Mutations in a minibinder against a DUF1425 domain-containing protein

The target was a DUF1425 domain-containing protein from Gammaproteobacteria.

Target sequence: MKRLITMVMLGLLLAGCAMQPPRSELYDREELKVDREVQFGLVVTELFQERLRQPSGDSLLQVAFAVEGRSDTRFGWKVTWFNASGMEVPGVGRGYREARVLPEQNRFFKATAPHPSVESFQLHLREMR

Starting minibinder sequence: QHHRRYSRRALIAFLLLYDRLQRQLQAAGLAEPPSTVQEFTYEEAKALREKYREIFPEEFPDQ

Predicted structure:
């Protein structure tokens, strides 16, 4: 009797794991934070960074990412920028930007750092209420 | 042309290239400054890629 209950519970756990969003090496990156609530409605499928050289001779960090909708999902996204000391470099519009993705829809986002001193970033996706 | 599909990676790579090309056009007085935050649907990114391929064919070699 206890063995049967244990096997049923184990089977449910395995089925539950198969129902969860697939793990991605992107989600292990320190720069990416996607709240659990958002992950059921979308998947971040790409996250890239590159420096854009300016005519002045310095460069700005650029971040681009892609999402694919699992359901009709409203979310907020924000890039926080950091200098070499790990201190935040403030930009214009420091709040979350609102976005929406439909089932199976792909959307692409790009943000450019406000200052050449930016060396790293954090991208945060949260549920919009 | 409407049936061509690009991978997500190909479109993101283009969107990063697009900023450099837009700045070249801006420097020549032919475009407005690029926005610091941008978002695109798949179809918008595809359409923009096709437009910039016509303007800068050397950046998009035909295969």
């Amino acid at each position: 009797m206890k063995r049967l209950i244990t096997m049923v519970m184990l089977g449910l756990l395995l089925a539950g794991c198969a129902m969860q969003p697939p793990r991605s090496e992107l989600y292990d990156r320190e720069e990416l934070k996607v709240d659990r609530e958002v992950q059921f409605g979308l998947v971040v499928t790409e996250l890239f960074q590159e420096r854009l050289r300016q005519p002045s001779g310095d460069s700005l960090l650029q971040v681009a990412f892609a999402v694919e909708g699992r359901s009709d999902t409203r979310f907020g996204w924000k890039v926080t920028w950091f200098n070499a000391s790990g201190m935040e470099v403030p930009g214009v519009g420091r709040g979350y930007r609102e976005a929406r993705v439909l089932p199976e829809q792909n959307r692409f986002f790009k943000a450019t750092a406000p200052h050449p001193s930016v060396e790293s970033f954090q991208l945060h996706l949260r549920e919009m209420r | 042309q409407h049936h061509r599909r690009y991978s997500r990676r190909a479109l993101i790579a283009f969107l990063l290239l697009y900023d450099r090309l837009q700045r070249q056009l801006q420097a020549a007085g032919l475009a407005e400054p690029p926005s610091t935050v941008q978002e695109f649907t798949y179809e918008e990114a595809k359409a923009l890629r096709e437009k910039y391929r016509e303007i800068f064919p050397e950046e998009f070699p035909d295969q």

All structures and binding effects here were computed rather than measured, and the predictions may be mistaken.

The first variant carried Gln38Pro, in the binder's strand, and predicted binding was greatly reduced. Gln38 had hydrogen-bonded to target Lys110 through both its backbone and its side chain. Proline kept only the backbone link and lay against target Trp77 and Arg97. Nearby, binder Thr36 lost its backbone hydrogen bond to target Thr112, and binder Val37 left Trp77. Proline has no amide hydrogen to donate and may have distorted the strand pairing.

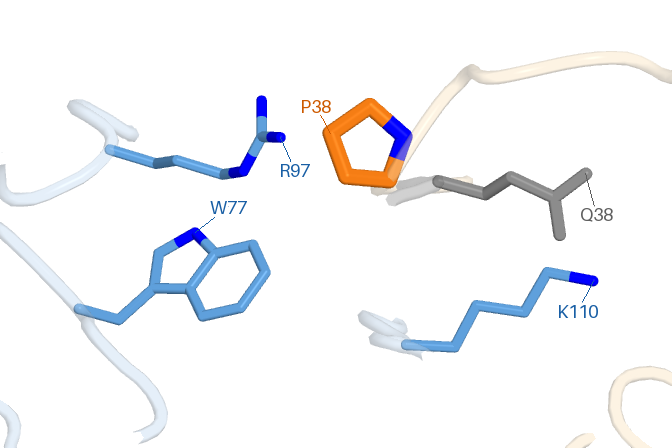
Gln38Pro with target Trp77, Arg97 and Lys110, showing the old side chain in gray, the new one in orange and target residues in blue. Dashes in these pictures mark polar contacts in a single prediction; the description keeps to bonds found in a majority of the models.

Leu15Phe, in the binder's first helix, was computed to be strongly unfavorable. Leucine had rested on target Phe108 and made a hydrogen bond to target Lys110 involving the backbone. Phenylalanine touched Phe108, Phe109 and Lys110, but the hydrogen bond was gone. Despite the wider contact, a rigid ring was probably too bulky here.

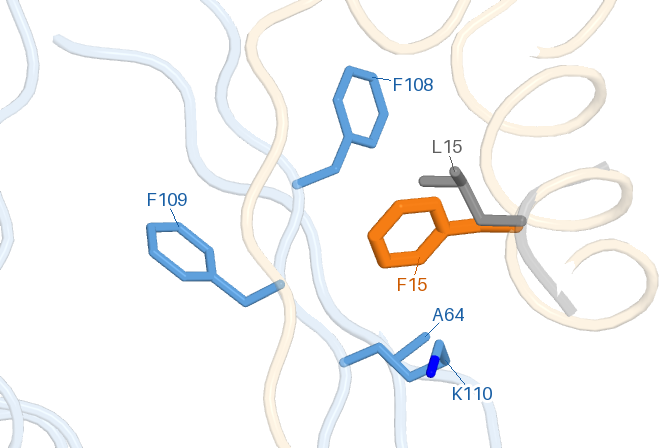
Leu15Phe with target Ala64, Phe108, Phe109 and Lys110.

With Leu15Tyr at the same helix position, the modelled interface deteriorated severely. The complex could not be placed reliably, so nothing could be said about what replaced leucine's contacts with target Phe108 and Lys110. The similar results for tyrosine and phenylalanine suggested too little room for an aromatic ring.

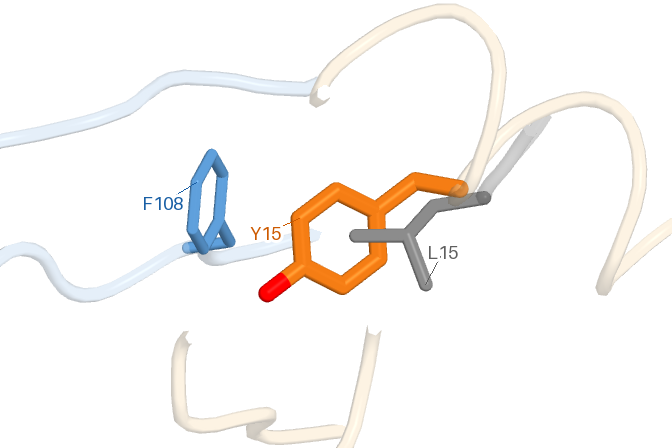
Leu15Tyr laid onto the earlier design's pose, with target Phe108.

Leu11Phe, one turn earlier in that helix, reduced predicted binding. Both the old and new side chains lay against target Phe108, so the contacts did not explain the loss. Offering an aromatic partner to the target's ring brought no advantage over leucine.

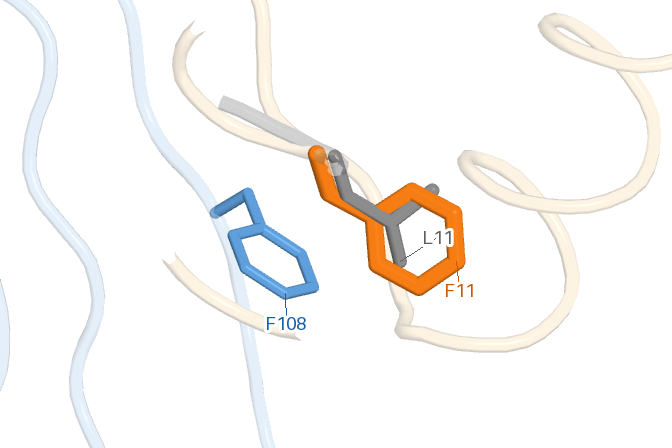
Leu11Phe with target Phe108.

Gln38Phe, in the binder's strand, was computed to be highly unfavorable. No dependable binding arrangement emerged for this variant. Phenylalanine cannot reproduce the side-chain hydrogen bond from glutamine to target Lys110, and losing that bond, as proline also had, may have contributed.

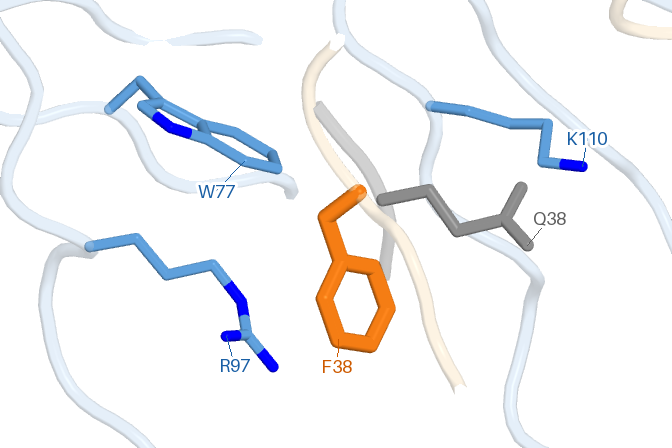
Gln38Phe with target Trp77, Arg97 and Lys110.

Thr36Pro, in the loop leading into the binder's strand, improved predicted binding. Threonine had made a backbone-to-backbone hydrogen bond with target Thr112, and proline preserved it, which it can do through its carbonyl oxygen. No new contact at this position accounted for the gain, but the ring may have held the loop in a shape suited to pairing. The mutation was carried forward, making this variant the best design so far.

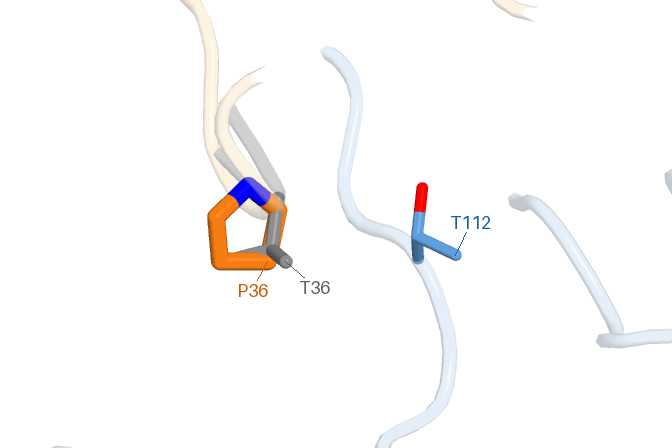
Thr36Pro with target Thr112.

Predicted binding was essentially unchanged by Val37Ile, in the binder's strand. Valine had nestled against target Trp77 and Arg97, and isoleucine did the same while also reaching Ala111. Both are beta-branched hydrophobic residues well suited to strands, and the extra methyl group apparently added little. Valine was kept.

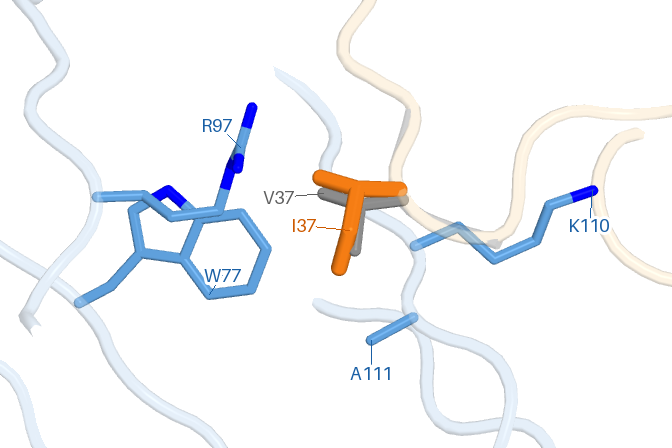
Val37Ile with target Trp77, Arg97, Lys110 and Ala111.

The modelled interface deteriorated sharply with Leu16Lys, in the first helix. In the best design so far, Leu16 touched target Ala64, whereas the lysine variant's position on the target was too uncertain to assign contacts. A charged amine was probably a poor replacement for a hydrophobic group facing this small nonpolar residue.

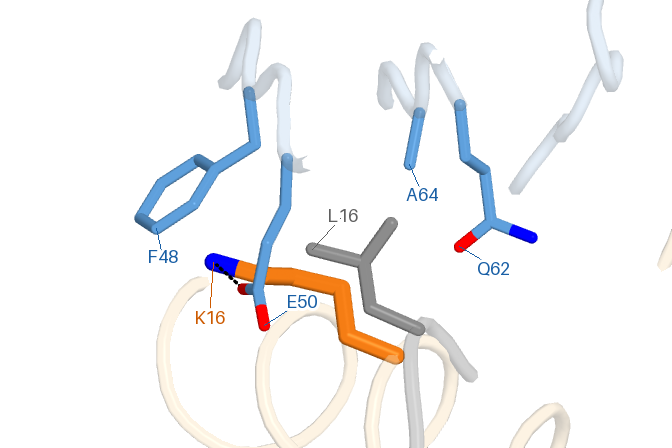
Leu16Lys with target Phe48, Glu50, Gln62 and Ala64.

Asp19Lys, farther along the same helix, caused a large reduction in predicted binding. Aspartate had formed a hydrogen bond with target Gln62 and a salt bridge with target Lys110. Lysine lost both and lay against target Leu52 instead. Binder Leu16 picked up a backbone hydrogen bond to Gln62, but binder Gln38 lost its side-chain bond to Lys110. Reversing the charge likely upset the polar network around that target lysine.

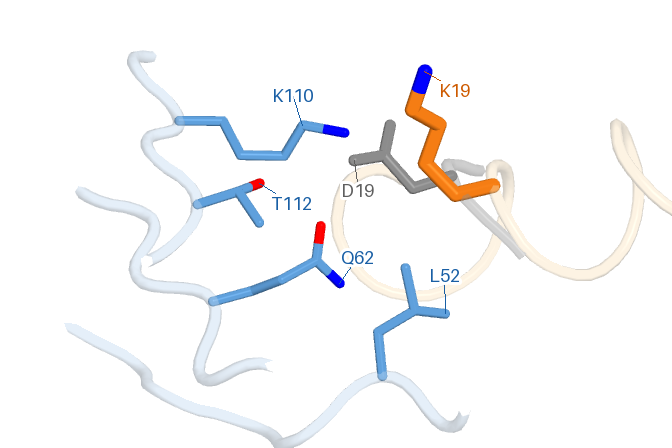
Asp19Lys with target Leu52, Gln62, Lys110 and Thr112.

Leu16Phe, in the first helix, was computed to be favorable. Where leucine had touched only target Ala64, the ring spread across Phe48, Gln49, Glu50, Gln62, Val63, Ala64 and Lys110. It appeared to fill a space on the target's sheet that leucine had left open, which was consistent with the poor result for lysine. Binder Leu15 exchanged its hydrogen bond to Lys110 for a packing contact, suggesting that this bond was dispensable. Phe16 was retained alongside Pro36 in the new best design so far.

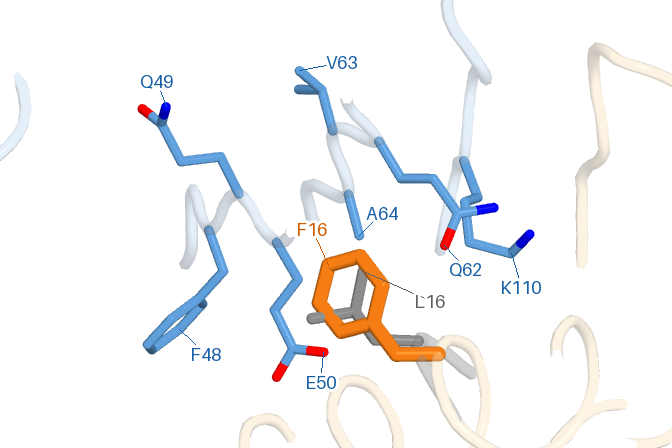
Leu16Phe with target Phe48, Gln49, Glu50, Gln62, Val63, Ala64 and Lys110.

Phe40Glu, in the binder's strand, left predicted binding about where it had been. Either residue made a backbone-to-backbone hydrogen bond with target Phe108, and in the variant binder Gln38 also leaned against target Lys110. Since position 40 engaged the target through its main chain, even a switch from aromatic to acidic seemed to matter little. The mutation was not adopted.

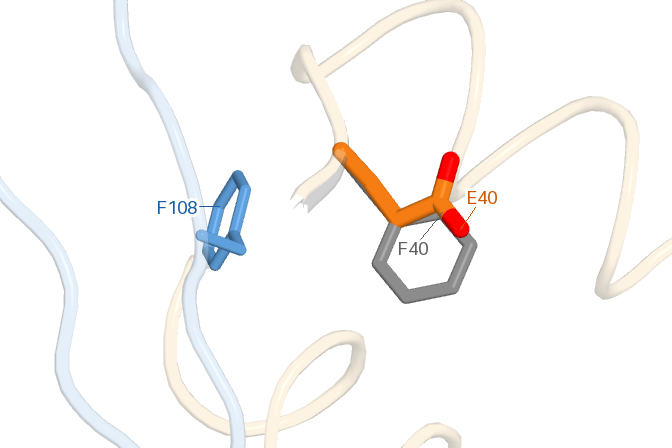
Phe40Glu with target Phe108.

Arg8Tyr, early in the first helix, made the modelled interface deteriorate markedly. Arginine had formed salt bridges with target Glu46 and Glu68 and a hydrogen bond with Thr45. Tyrosine still lay against Thr45, Glu46 and Phe108, and it hydrogen-bonded to Glu68 and Asn106. Binder Leu15 also lost contact with target Lys110. Neutral hydrogen bonds apparently could not replace a positive charge beside the target's glutamates.

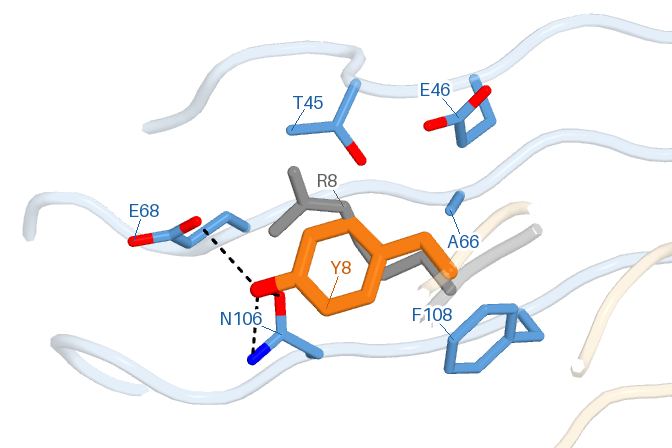
Arg8Tyr with target Thr45, Glu46, Ala66, Glu68, Asn106 and Phe108.

Glu39Val, in the binder's strand, was computed to be roughly neutral. Glutamate had formed a salt bridge with target Arg107 and rested against Phe109. Valine kept only the Phe109 contact, and binder Leu15 no longer touched target Lys110. The salt bridge may have been worth little, or valine's preference for strands may have offset its loss. Glu39 stayed.

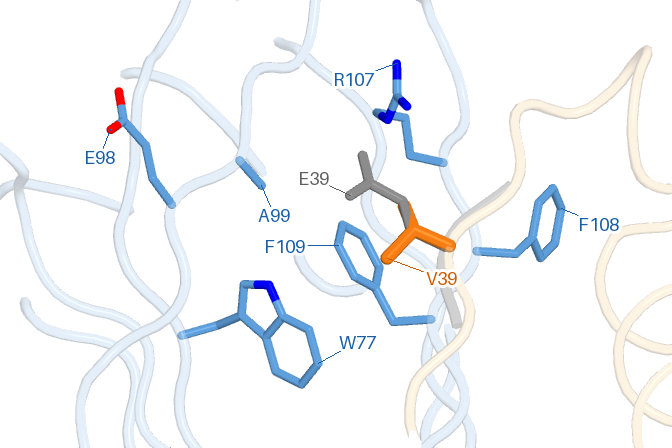
Glu39Val with target Trp77, Ala99, Arg107, Phe108 and Phe109.

Predicted binding also showed no clear change with Glu39Asn at that strand position. Asparagine turned the salt bridge with target Arg107 into a hydrogen bond and remained against Phe109, while binder Leu15 slipped off target Phe108. With both valine and asparagine tolerated, a negative charge seemed unnecessary here. The variant was not carried forward.

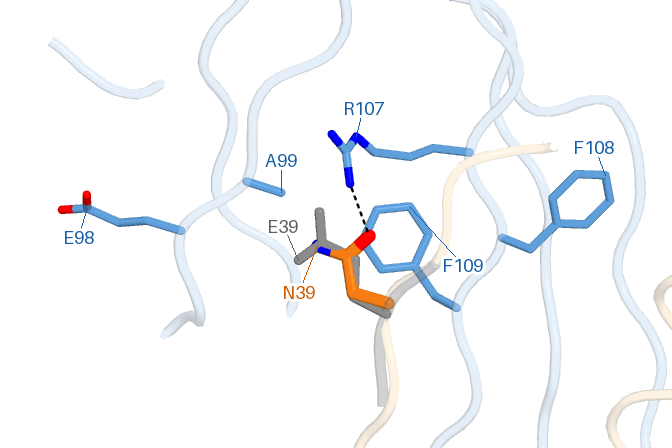
Glu39Asn with target Ala99, Arg107, Phe108 and Phe109.

For Gln38Asp, in the binder's strand, predicted binding was much reduced. Aspartate kept the backbone bond to target Lys110 but lost glutamine's side-chain bond, instead touching target Trp77 and forming a salt bridge with Arg97. As with proline at this position, binder residue 36 lost its backbone bond to target Thr112 and binder Val37 left Trp77. Binder Phe16 also parted from Lys110. The new salt bridge seemed to come at the cost of the strand's fit.

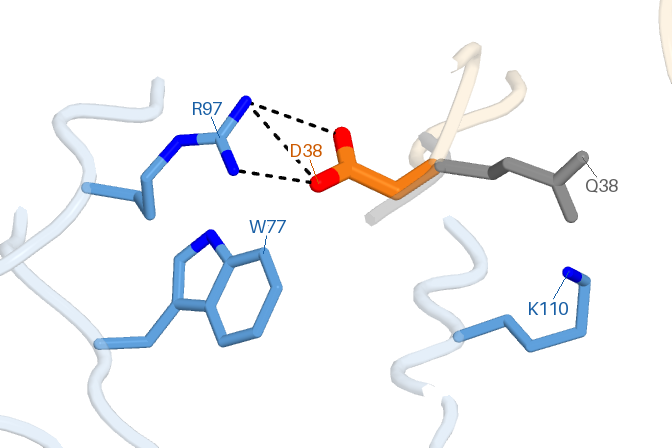
Gln38Asp with target Trp77, Arg97 and Lys110.

Phe40Leu, also in the strand, had no appreciable effect on the modelled interface. Leucine maintained the backbone hydrogen bond that phenylalanine had made to target Phe108, although binder Leu15 lost contact with that residue. Like the glutamate variant, it suggested that the main chain was what mattered at position 40. Phenylalanine was kept.

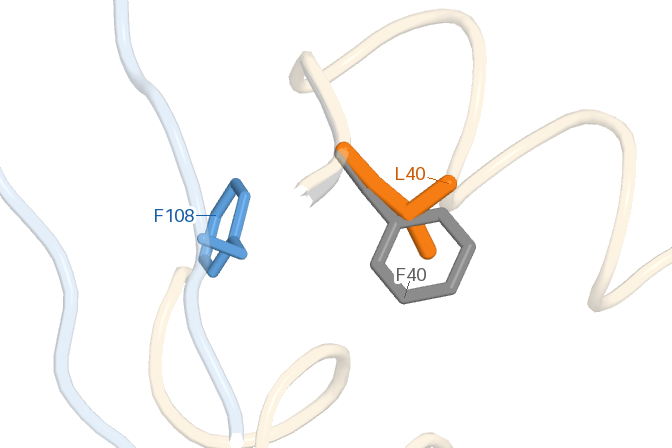
Phe40Leu with target Phe108.

Ile12Val, in the first helix, left predicted binding largely unchanged. Isoleucine had touched target Glu46, Phe48, Ala64, Phe65 and Phe108, and the shorter valine no longer reached Ala64 or Phe65. Binder Arg8 gained a contact with target Asn106, while binder Leu15 and Phe16 lost contact with target Phe108 and Lys110, respectively. Keeping a branched hydrophobic group against Phe48 and Phe108 was apparently enough. Ile12 remained in place.

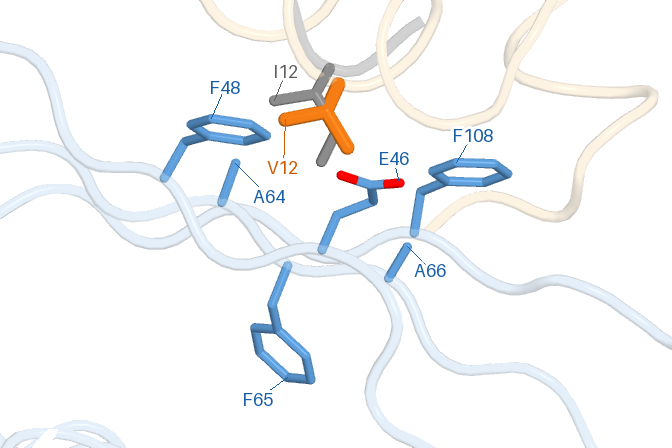
Ile12Val with target Glu46, Phe48, Ala64, Phe65 and Phe108.

Leu11Trp, in the first helix, was computed to be unfavorable. Like leucine, tryptophan touched only target Phe108. Elsewhere, binder Tyr42 lost its backbone hydrogen bond to target Asn106, and binder Leu15 lost contact with target Lys110. Together with the phenylalanine result, this suggested that a larger ring at position 11 crowded its surroundings without reaching any new target residue.

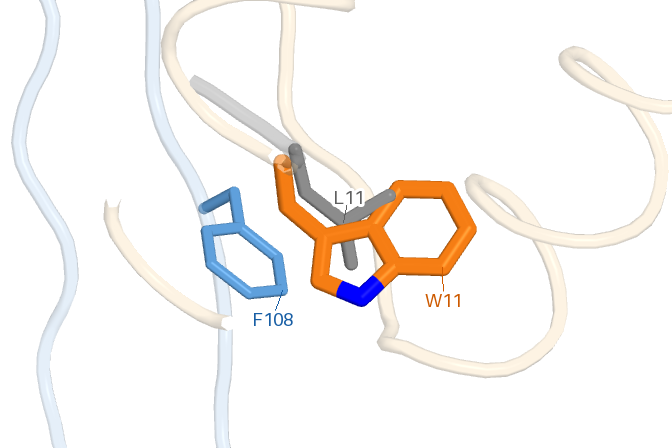
Leu11Trp with target Phe108.

The best design overall combined Thr36Pro and Leu16Phe. Its predicted binding was greatly improved over the starting design, and its interface was modelled with confidence.

Final sequence: QHHRRYSRRALIAFLFLYDRLQRQLQAAGLAEPPSPVQEFTYEEAKALREKYREIFPEEFPDQ

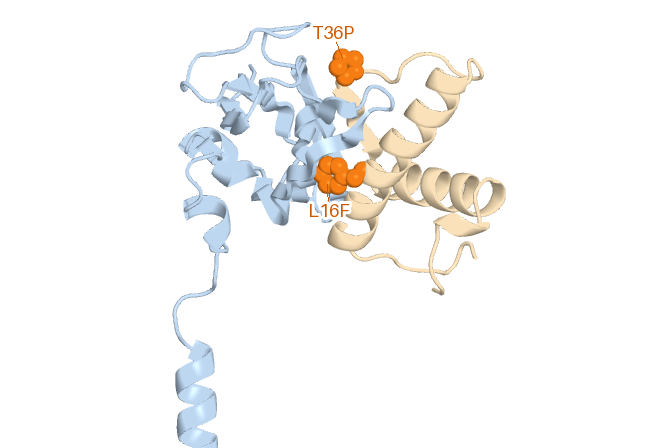
The whole final complex, with the target in pale blue, the binder in pale orange and the side chains that differ from the start as orange spheres.

For this target, the predictions favored a binder that laid a helix across the sheet and paired its backbone with target Asn106, Phe108, Lys110 and Thr112. On the helix, they favored a positively charged Arg8 beside target Glu46 and Glu68, and an acidic Asp19 beside Gln62 and Lys110. Between these, binder positions 11 and 15 did best with leucine near target Phe108, and position 12 accepted isoleucine or valine. Position 16 was the place for an aromatic ring, with phenylalanine covering the surface around target Phe48, Glu50 and Ala64.

Along the paired segment, the predictions favored proline at binder position 36, valine or isoleucine at 37 against target Trp77 and Arg97, and glutamine at 38, whose side chain bonded to target Lys110. Positions 39 and 40 tolerated both polar and hydrophobic side chains. The changes to avoid, according to the models, were aromatic rings at 11 or 15, lysine at 16 or 19, tyrosine in place of Arg8, and proline, phenylalanine or aspartate in place of Gln38.